# Side-chain preferences of a minibinder against a viral DUF4433 protein

A loop proline, the second of an adjacent pair, is a landmark of the binding site on this target, a DUF4433 domain-containing protein from a viral metagenome. The starting design is a helical minibinder of 65 residues. All structures and binding effects described here are computed, not measured.

Target sequence: MRIKLYHFTSRHHIRGCIKEGLKFGHIPVSIDPPKIIPGYQWLTKNKSFEQEWEKYSSLKYRRNYYQITIIIPKKYQKNLYKWLFFCKNTTNPEIINASKTLNMFGDPHKWYIYRGIVSPDWFVKVNINPEYTKSGRGLRIW

Starting binder sequence: SSKFEEALKKLREYVDDPEIQDILLNGTYDEALDVFEEFQKKYASDLPKEDKMILFVIFMMGFRN

Modelled complex:
Amino acid sequence: MRIKLYHFTSRHHIRGCIKEGLKFGHIPVSIDPPKIIPGYQWLTKNKSFEQEWEKYSSLKYRRNYYQITIIIPKKYQKNLYKWLFFCKNTTNPEIINASKTLNMFGDPHKWYIYRGIVSPDWFVKVNINPEYTKSGRGLRIW
Amino acid sequence: SSKFEEALKKLREYVDDPEIQDILLNGTYDEALDVFEEFQKKYASDLPKEDKMILFVIFMMGFRN
């Protein structure tokens, strides 16, 4: 099955993504102490640069700067999960509880996670958010 | 809540530190977790657990990738 998925990232992260793929994703699961589960990359079916979670960004570098279009090859799709299906089938109480907070940040029915590295060979296209290209008449500040 | 909005403002200021930005861009998971643990002790210790978890998700959005 051929499905286009998207990953949104910043000016500062894009070169690492193109060079090494997506490999530093994680699931935040608790705060006393802070804990993550490493090795899961986040993807969405929602191609819009207007991602709901962007309004909460803590950073001066916006993660809706670049959209990476990704097609996961069929033989690797066994590592790809719809996020809500993953939550429904997990027995890990930390993930179940954390999903309540995570699901507040947008449209979780469109989210996917990939267990492993999303290879840069699977990147079909990289688009820049038009909002960041309008000033300077095509001038790029990279 | 206004306490949450204050903490979120502090988080945005906190991550402006070049050392913290370097950890978010180039660091390890454990380095990022230690940074957040210090932040929450300093600026979010009296927030409800749900609010701290929201701040944590926001902070970790900045970690590599």
């Amino acid at each position: 099955m051929r499905i286009k998925l998207y990953h949104f990232t910043s000016r500062h992260h894009i070169r690492g993504c193109i060079k090494e793929g997506l490999k530093f994703g994680h699931i935040p699961v608790s705060i006393d102490p802070p804990k993550i589960i490493p090795g899961y990359q986040w993807l969405t079916k929602n191609k819009s640069f207007e991602q709901e979670w962007e309004k909460y960004s803590s950073l001066k570098y916006r993660r809706n700067y670049y959209q990476i279009t990704i097609i996961i090859p069929k033989k690797y799709q066994k590592n790809l999960y719809k996020w809500l299906f993953f939550c429904k089938n997990t027995t890990n109480p930390e993930i179940i509880n954390a999903s309540k907070t995570l699901n507040m940040f947008g449209d979780p029915h469109k989210w996917y996670i990939y267990r492993g590295i999303v290879s840069p060979d699977w990147f079909v296209k990289v688009n820049i958010n038009p909002e960041y290209t309008k000033s300077g008449r095509g001038l790029r500040i990279w | 809540s206004s306490k949450f909005e204050e903490a979120l403002k502090k988080l945005r200021e906190y991550v402006d530190d070049p050392e913290i930005q370097d950890i978010l861009l180039n660091g390890t998971y454990d380095e990022a977790l230690d940074v957040f643990e210090e932040f929450q002790k300093k600026y979010a210790s009296d927030l409800p657990k749900e609010d701290k978890m929201i701040l944590f998700v926001i902070f970790m959005m900045g970690f590599r990738n």

Each variant is built from and compared with the reference, the best design up to that point. Substitutions always refer to the binder.

## The binder's tail and helix 3

In L24F/E50D/G62P/N65S, L24 and E50 start with only marginal contacts. The G62 backbone hydrogen-bonds to target H13 and Y61, and N65 to target H7, T9, K23, F24, Q41 and R63. The combination is likely a wash. P62 packs against target L59, and S65 keeps the asparagine's hydrogen-bond partners except Q41, which may explain the tolerance.

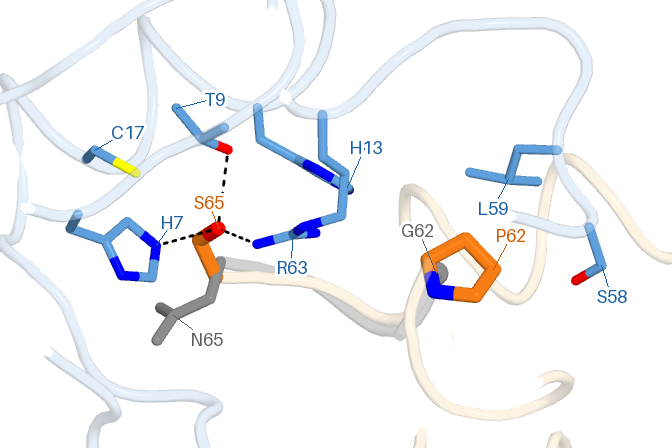
N65S and G62P near target H7, T9, H13, L59 and R63, with old side chains in gray, new ones in orange and target residues in blue. Throughout, dashed lines are the polar contacts of just the one model drawn; the text goes by what most predictions agree on, which may be fewer bonds.

L24K/Y29D/V57L/M61L replaces Y29, which hydrogen-bonds to the backbone of target F24 and G25 and lies against F24, H26, I36 and P38. V57 touches target P28, L102 and F105, and M61 touches W53 and F105. The resulting complex is likely far looser than with the reference. D29 reaches only target I36, and L61 leaves F105. Exchanging a large ring for a short, charged group on this mostly nonpolar surface is a plausible cause, although no substitution is isolated.

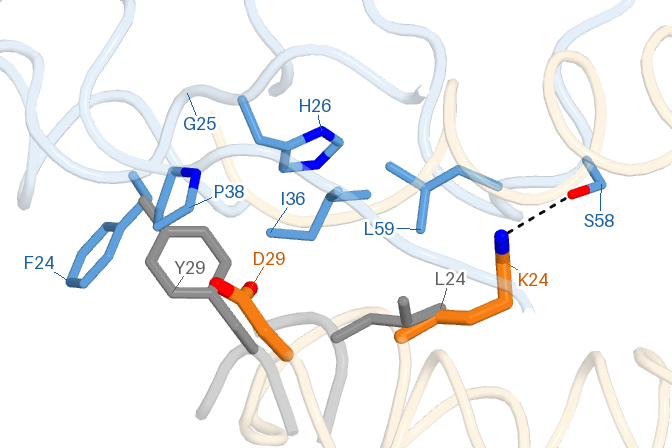
Y29D and L24K with target F24, G25, H26, I36, P38 and S58.

F63A removes a ring that rests on target H26. This variant looks like a worse binder than the reference in the predictions. The alanine only grazes the target, and binder N65 loses hydrogen bonds to target T9, K23 and F24, suggesting that the ring also helps position the tail.

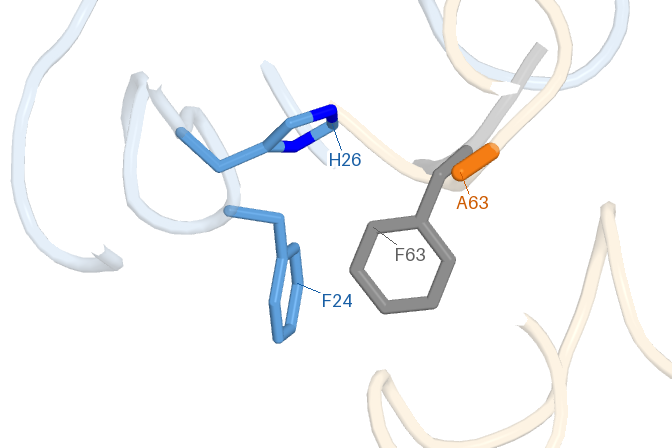
F63A beside target F24 and H26.

L8E/L24P/Y29P/E37D again replaces the tyrosine, along with E37, which lies against target P34, and two residues with little or no contact. When it is introduced into the reference, predicted binding is weakened. P29 touches only target I36, while P24 gains packing on L59 and Y61. The missing tyrosine may again matter, but prolines could also distort helices 2 and 3.

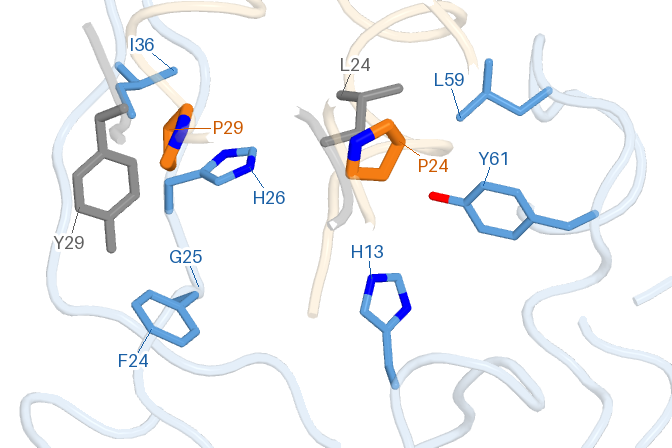
Y29P and L24P with target H13, F24, G25, H26, I36, L59 and Y61.

## The target's proline loop and the interface edges

F56A truncates a helix 4 side chain that spans target P28, S30, I31, P34, K35 and I36. It is likely a major setback. No reliable bound arrangement emerges, so new contacts cannot be described. A methyl group is presumably too small to fill the space against this loop.

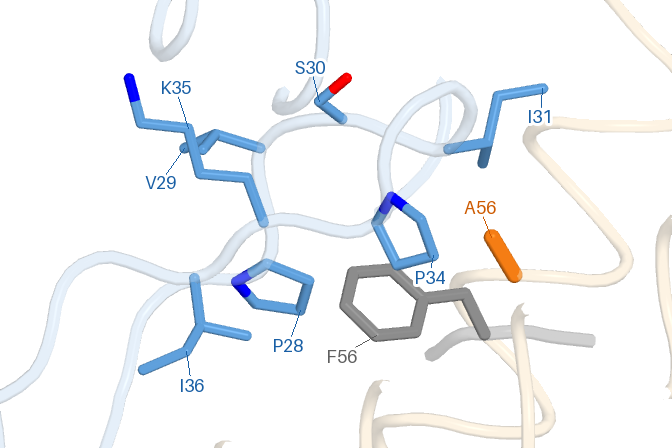
F56A and target P28, S30, I31, P34, K35 and I36.

R64Q alters a tail residue that packs against target F24. The complex is likely no different in strength from that of the reference. The glutamine merely brushes target H13, F24 and R63, so the arginine's packing appears to contribute little here.

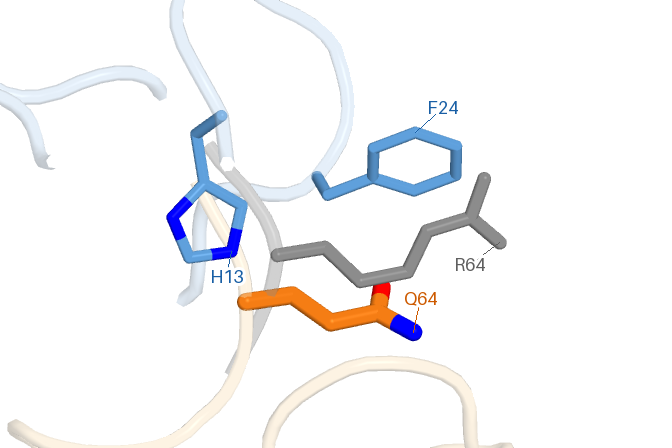
R64Q near target H13 and F24.

R12H changes a helix 1 residue that hydrogen-bonds to the backbone of target S57 and packs against S58. The modelled variant looks like neither a better nor a worse binder than the reference. The histidine both touches and hydrogen-bonds to target S58, perhaps trading one polar contact for an equivalent one.

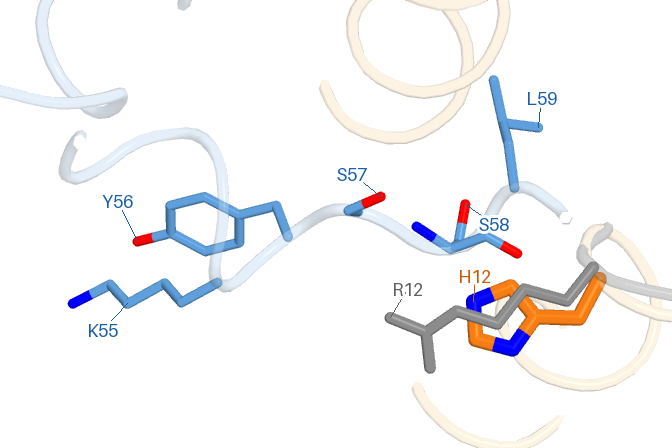
R12H alongside target residues K55 to L59.

## Helix 4 and its surroundings

M53F concerns a methionine lodged between target P28, V29 and S30 on one side and A98 and T101 on the other. When it is introduced, predicted binding is improved, and this variant becomes the reference. The phenylalanine has the same partners, so the list of contacts does not explain the gain. A larger, more rigid side chain may fill the space between strand and helix more completely.

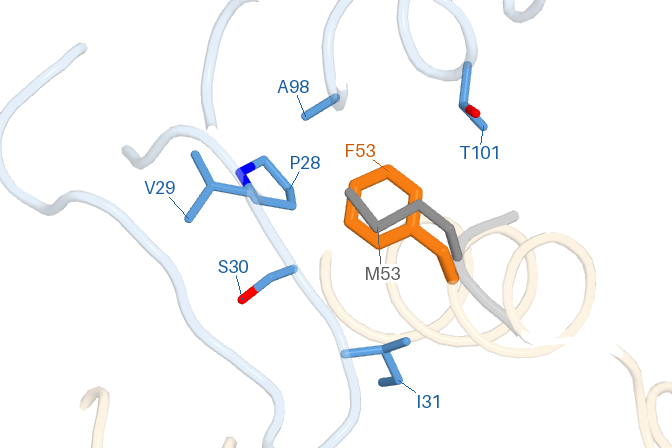
M53F among target P28, V29, S30, A98 and T101.

In R12K/D16N/E37A/E50K, R12 starts against target S58, D16 forms a salt bridge with K60, E37 touches P34, and E50 now hydrogen-bonds to T101. The set is likely neutral. K12 and N16 hardly reach the target, A37 still touches target P34, and K50 packs against M104. The lost polar contacts seem dispensable, unless gains elsewhere offset them.

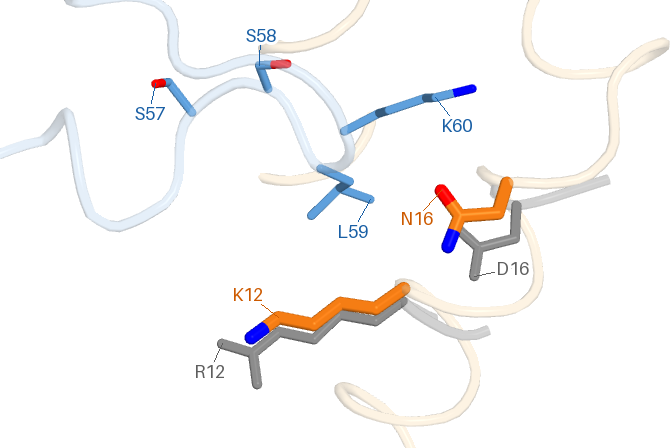
R12K and D16N near target S57, S58, L59 and K60.

D17S/I20V/D34K/F56L combines three positions lacking steady contact with F56, which covers target P28, I31, P34, K35 and I36. The complex is likely tighter than with the reference, and all four substitutions are carried forward alongside M53F. L56 touches only target I31 and P34, and the other three remain out of contact, so the gain has no evident source. Leucine apparently supplies enough nonpolar bulk where alanine does not, but it cannot be credited with the improvement on its own.

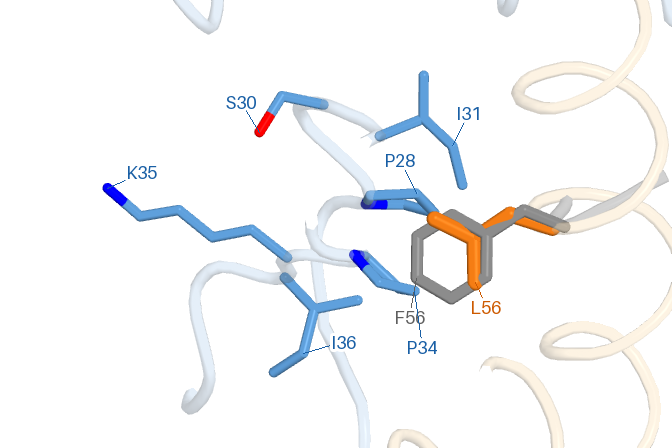
F56L against target P28, I31, P34, K35 and I36.

I54K places a charge at a position that just skims target T101 and F105. In the predictions, this variant looks about as good a binder as the reference and is not retained. The lysine packs against target F105, possibly using its aliphatic stem while the amine stays in solvent.

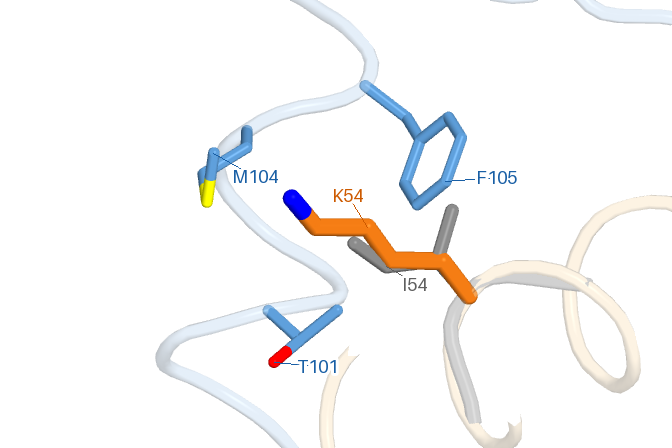
I54K near target T101, M104 and F105.

R12Q/Q21I/K52R/R64V changes four polar residues. In the current reference, R12 contacts target S57, S58 and W142, Q21 hydrogen-bonds to Y61, and K52 and R64 form salt bridges with D32 and E20, respectively. With these substitutions, predicted binding is greatly weakened. R52 keeps its salt bridge, but Q12 retains only target S58, I21 loses contact, and V64 shifts toward G25, H26 and R63 as binder F63 leaves H26. Since R64Q is tolerated in the starting design, accumulated losses or a displaced tail seem likelier causes than the missing R64 charge alone.

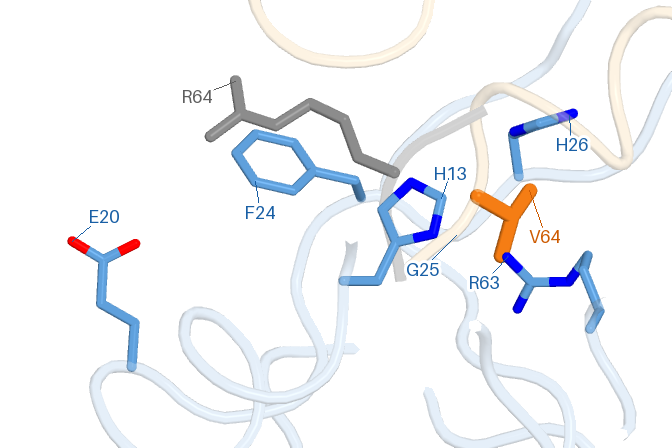
R64V with target E20, F24, G25, H26 and R63.

M60S shortens a side chain lying against target H26 and I36. It is likely a severe setback. The serine still touches target H26 but no longer I36, and binder Y29 also loses H26. The long, nonpolar methionine probably fills this space and supports the tyrosine, which a small hydroxyl-bearing side chain cannot do.

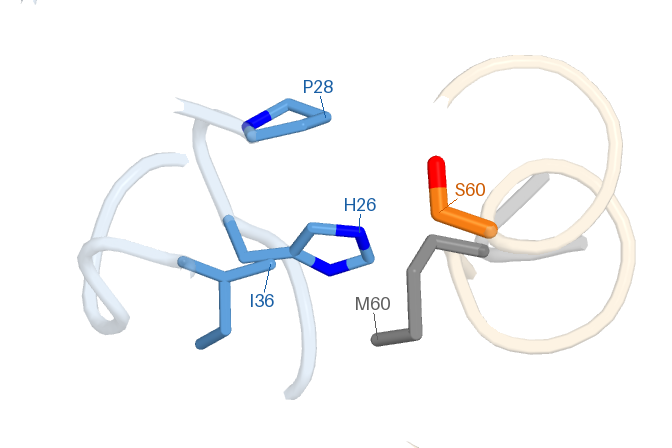
M60S beside target H26, P28 and I36.

F53L replaces the ring that now spans target P28, V29, S30, I31, A98 and T101. The complex is likely looser than with the reference. The leucine keeps target S30, A98 and T101 but loses the rest. With both methionine and leucine predicted to fare worse than phenylalanine, this site appears to reward size and shape beyond simple hydrophobicity.

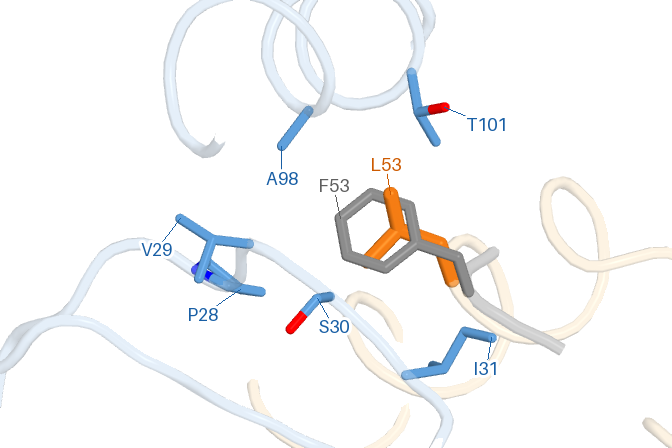
F53L among target P28, V29, S30, I31, A98 and T101.

## The target's serine loop and proline loop

In R12V/F36W/E37P/I58F, R12 starts on target S57, S58 and W142, F36 on I31 and P34, E37 on P34, and I58 on Y56, S57, S58 and F105. The modelled variant looks like a much worse binder than the reference. W36 keeps its partners, but V12 retains only target S58, P37 loses contact, and F58 leaves both serines. A proline within helix 3 or a poorly fitting ring at position 58 could be responsible, and their effects cannot be separated.

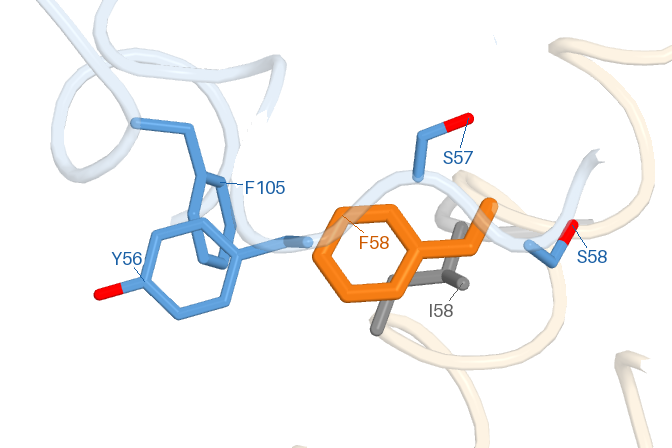
I58F near target Y56, S57, S58 and F105.

R12F/L33I/F36Y/I54V replaces the same arginine and makes conservative changes at L33, which touches target P34 and I36, at F36 on the proline loop, and at the marginal I54. When it is introduced into the reference, predicted binding is weakened. I33 and Y36 keep their partners, whereas F12 touches only target W142 and binder Q21 loses Y61. Helix 1 may have shifted, but the lost R12 hydrogen bond is an insufficient explanation, because the variant containing R12K tolerates weak contact here.

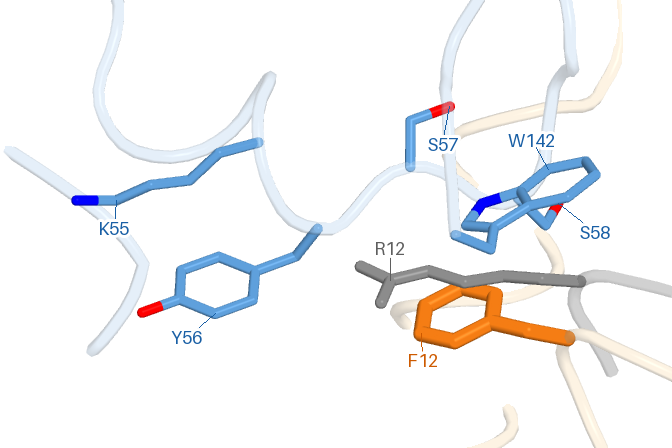
R12F with target S57, S58 and W142.

## What the target asks of a binder

The best design by prediction carries D17S/I20V/D34K/M53F/F56L relative to the start, and its modelled interface is confident.

Final binder sequence: SSKFEEALKKLREYVDSPEVQDILLNGTYDEALKVFEEFQKKYASDLPKEDKFILLVIFMMGFRN

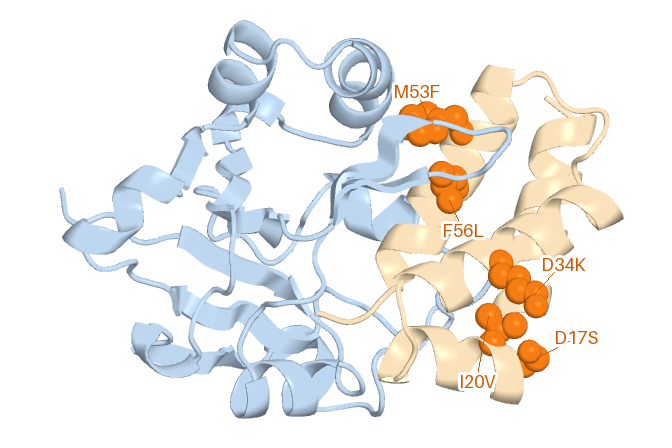
The final complex, with the target in pale blue, the binder in pale orange and side chains that differ from the start as orange spheres.

The predictions favor a nonpolar face on binder helix 4: phenylalanine at 53 between the target's P28–S30 strand and A98/T101, leucine or phenylalanine at 56 against I31 and P34, and methionine at 60 against H26 and I36. They also favor the ring at binder position 63, beside target H26. Less directly, since the evidence comes from combined substitutions, they support keeping binder Y29 for its packing and backbone hydrogen bonds, and V57, I58 and M61 around target F105.

The edges appear more permissive, accepting histidine at binder position 12, lysine at 54, glutamine at 64 and, in combination, serine at 65, each in the background tested. The predictions argue against small side chains at 56, 60 and 63, against leucine at 53 and, more tentatively, against prolines in helix 3 or removing several polar contacts together with the packing of the tail.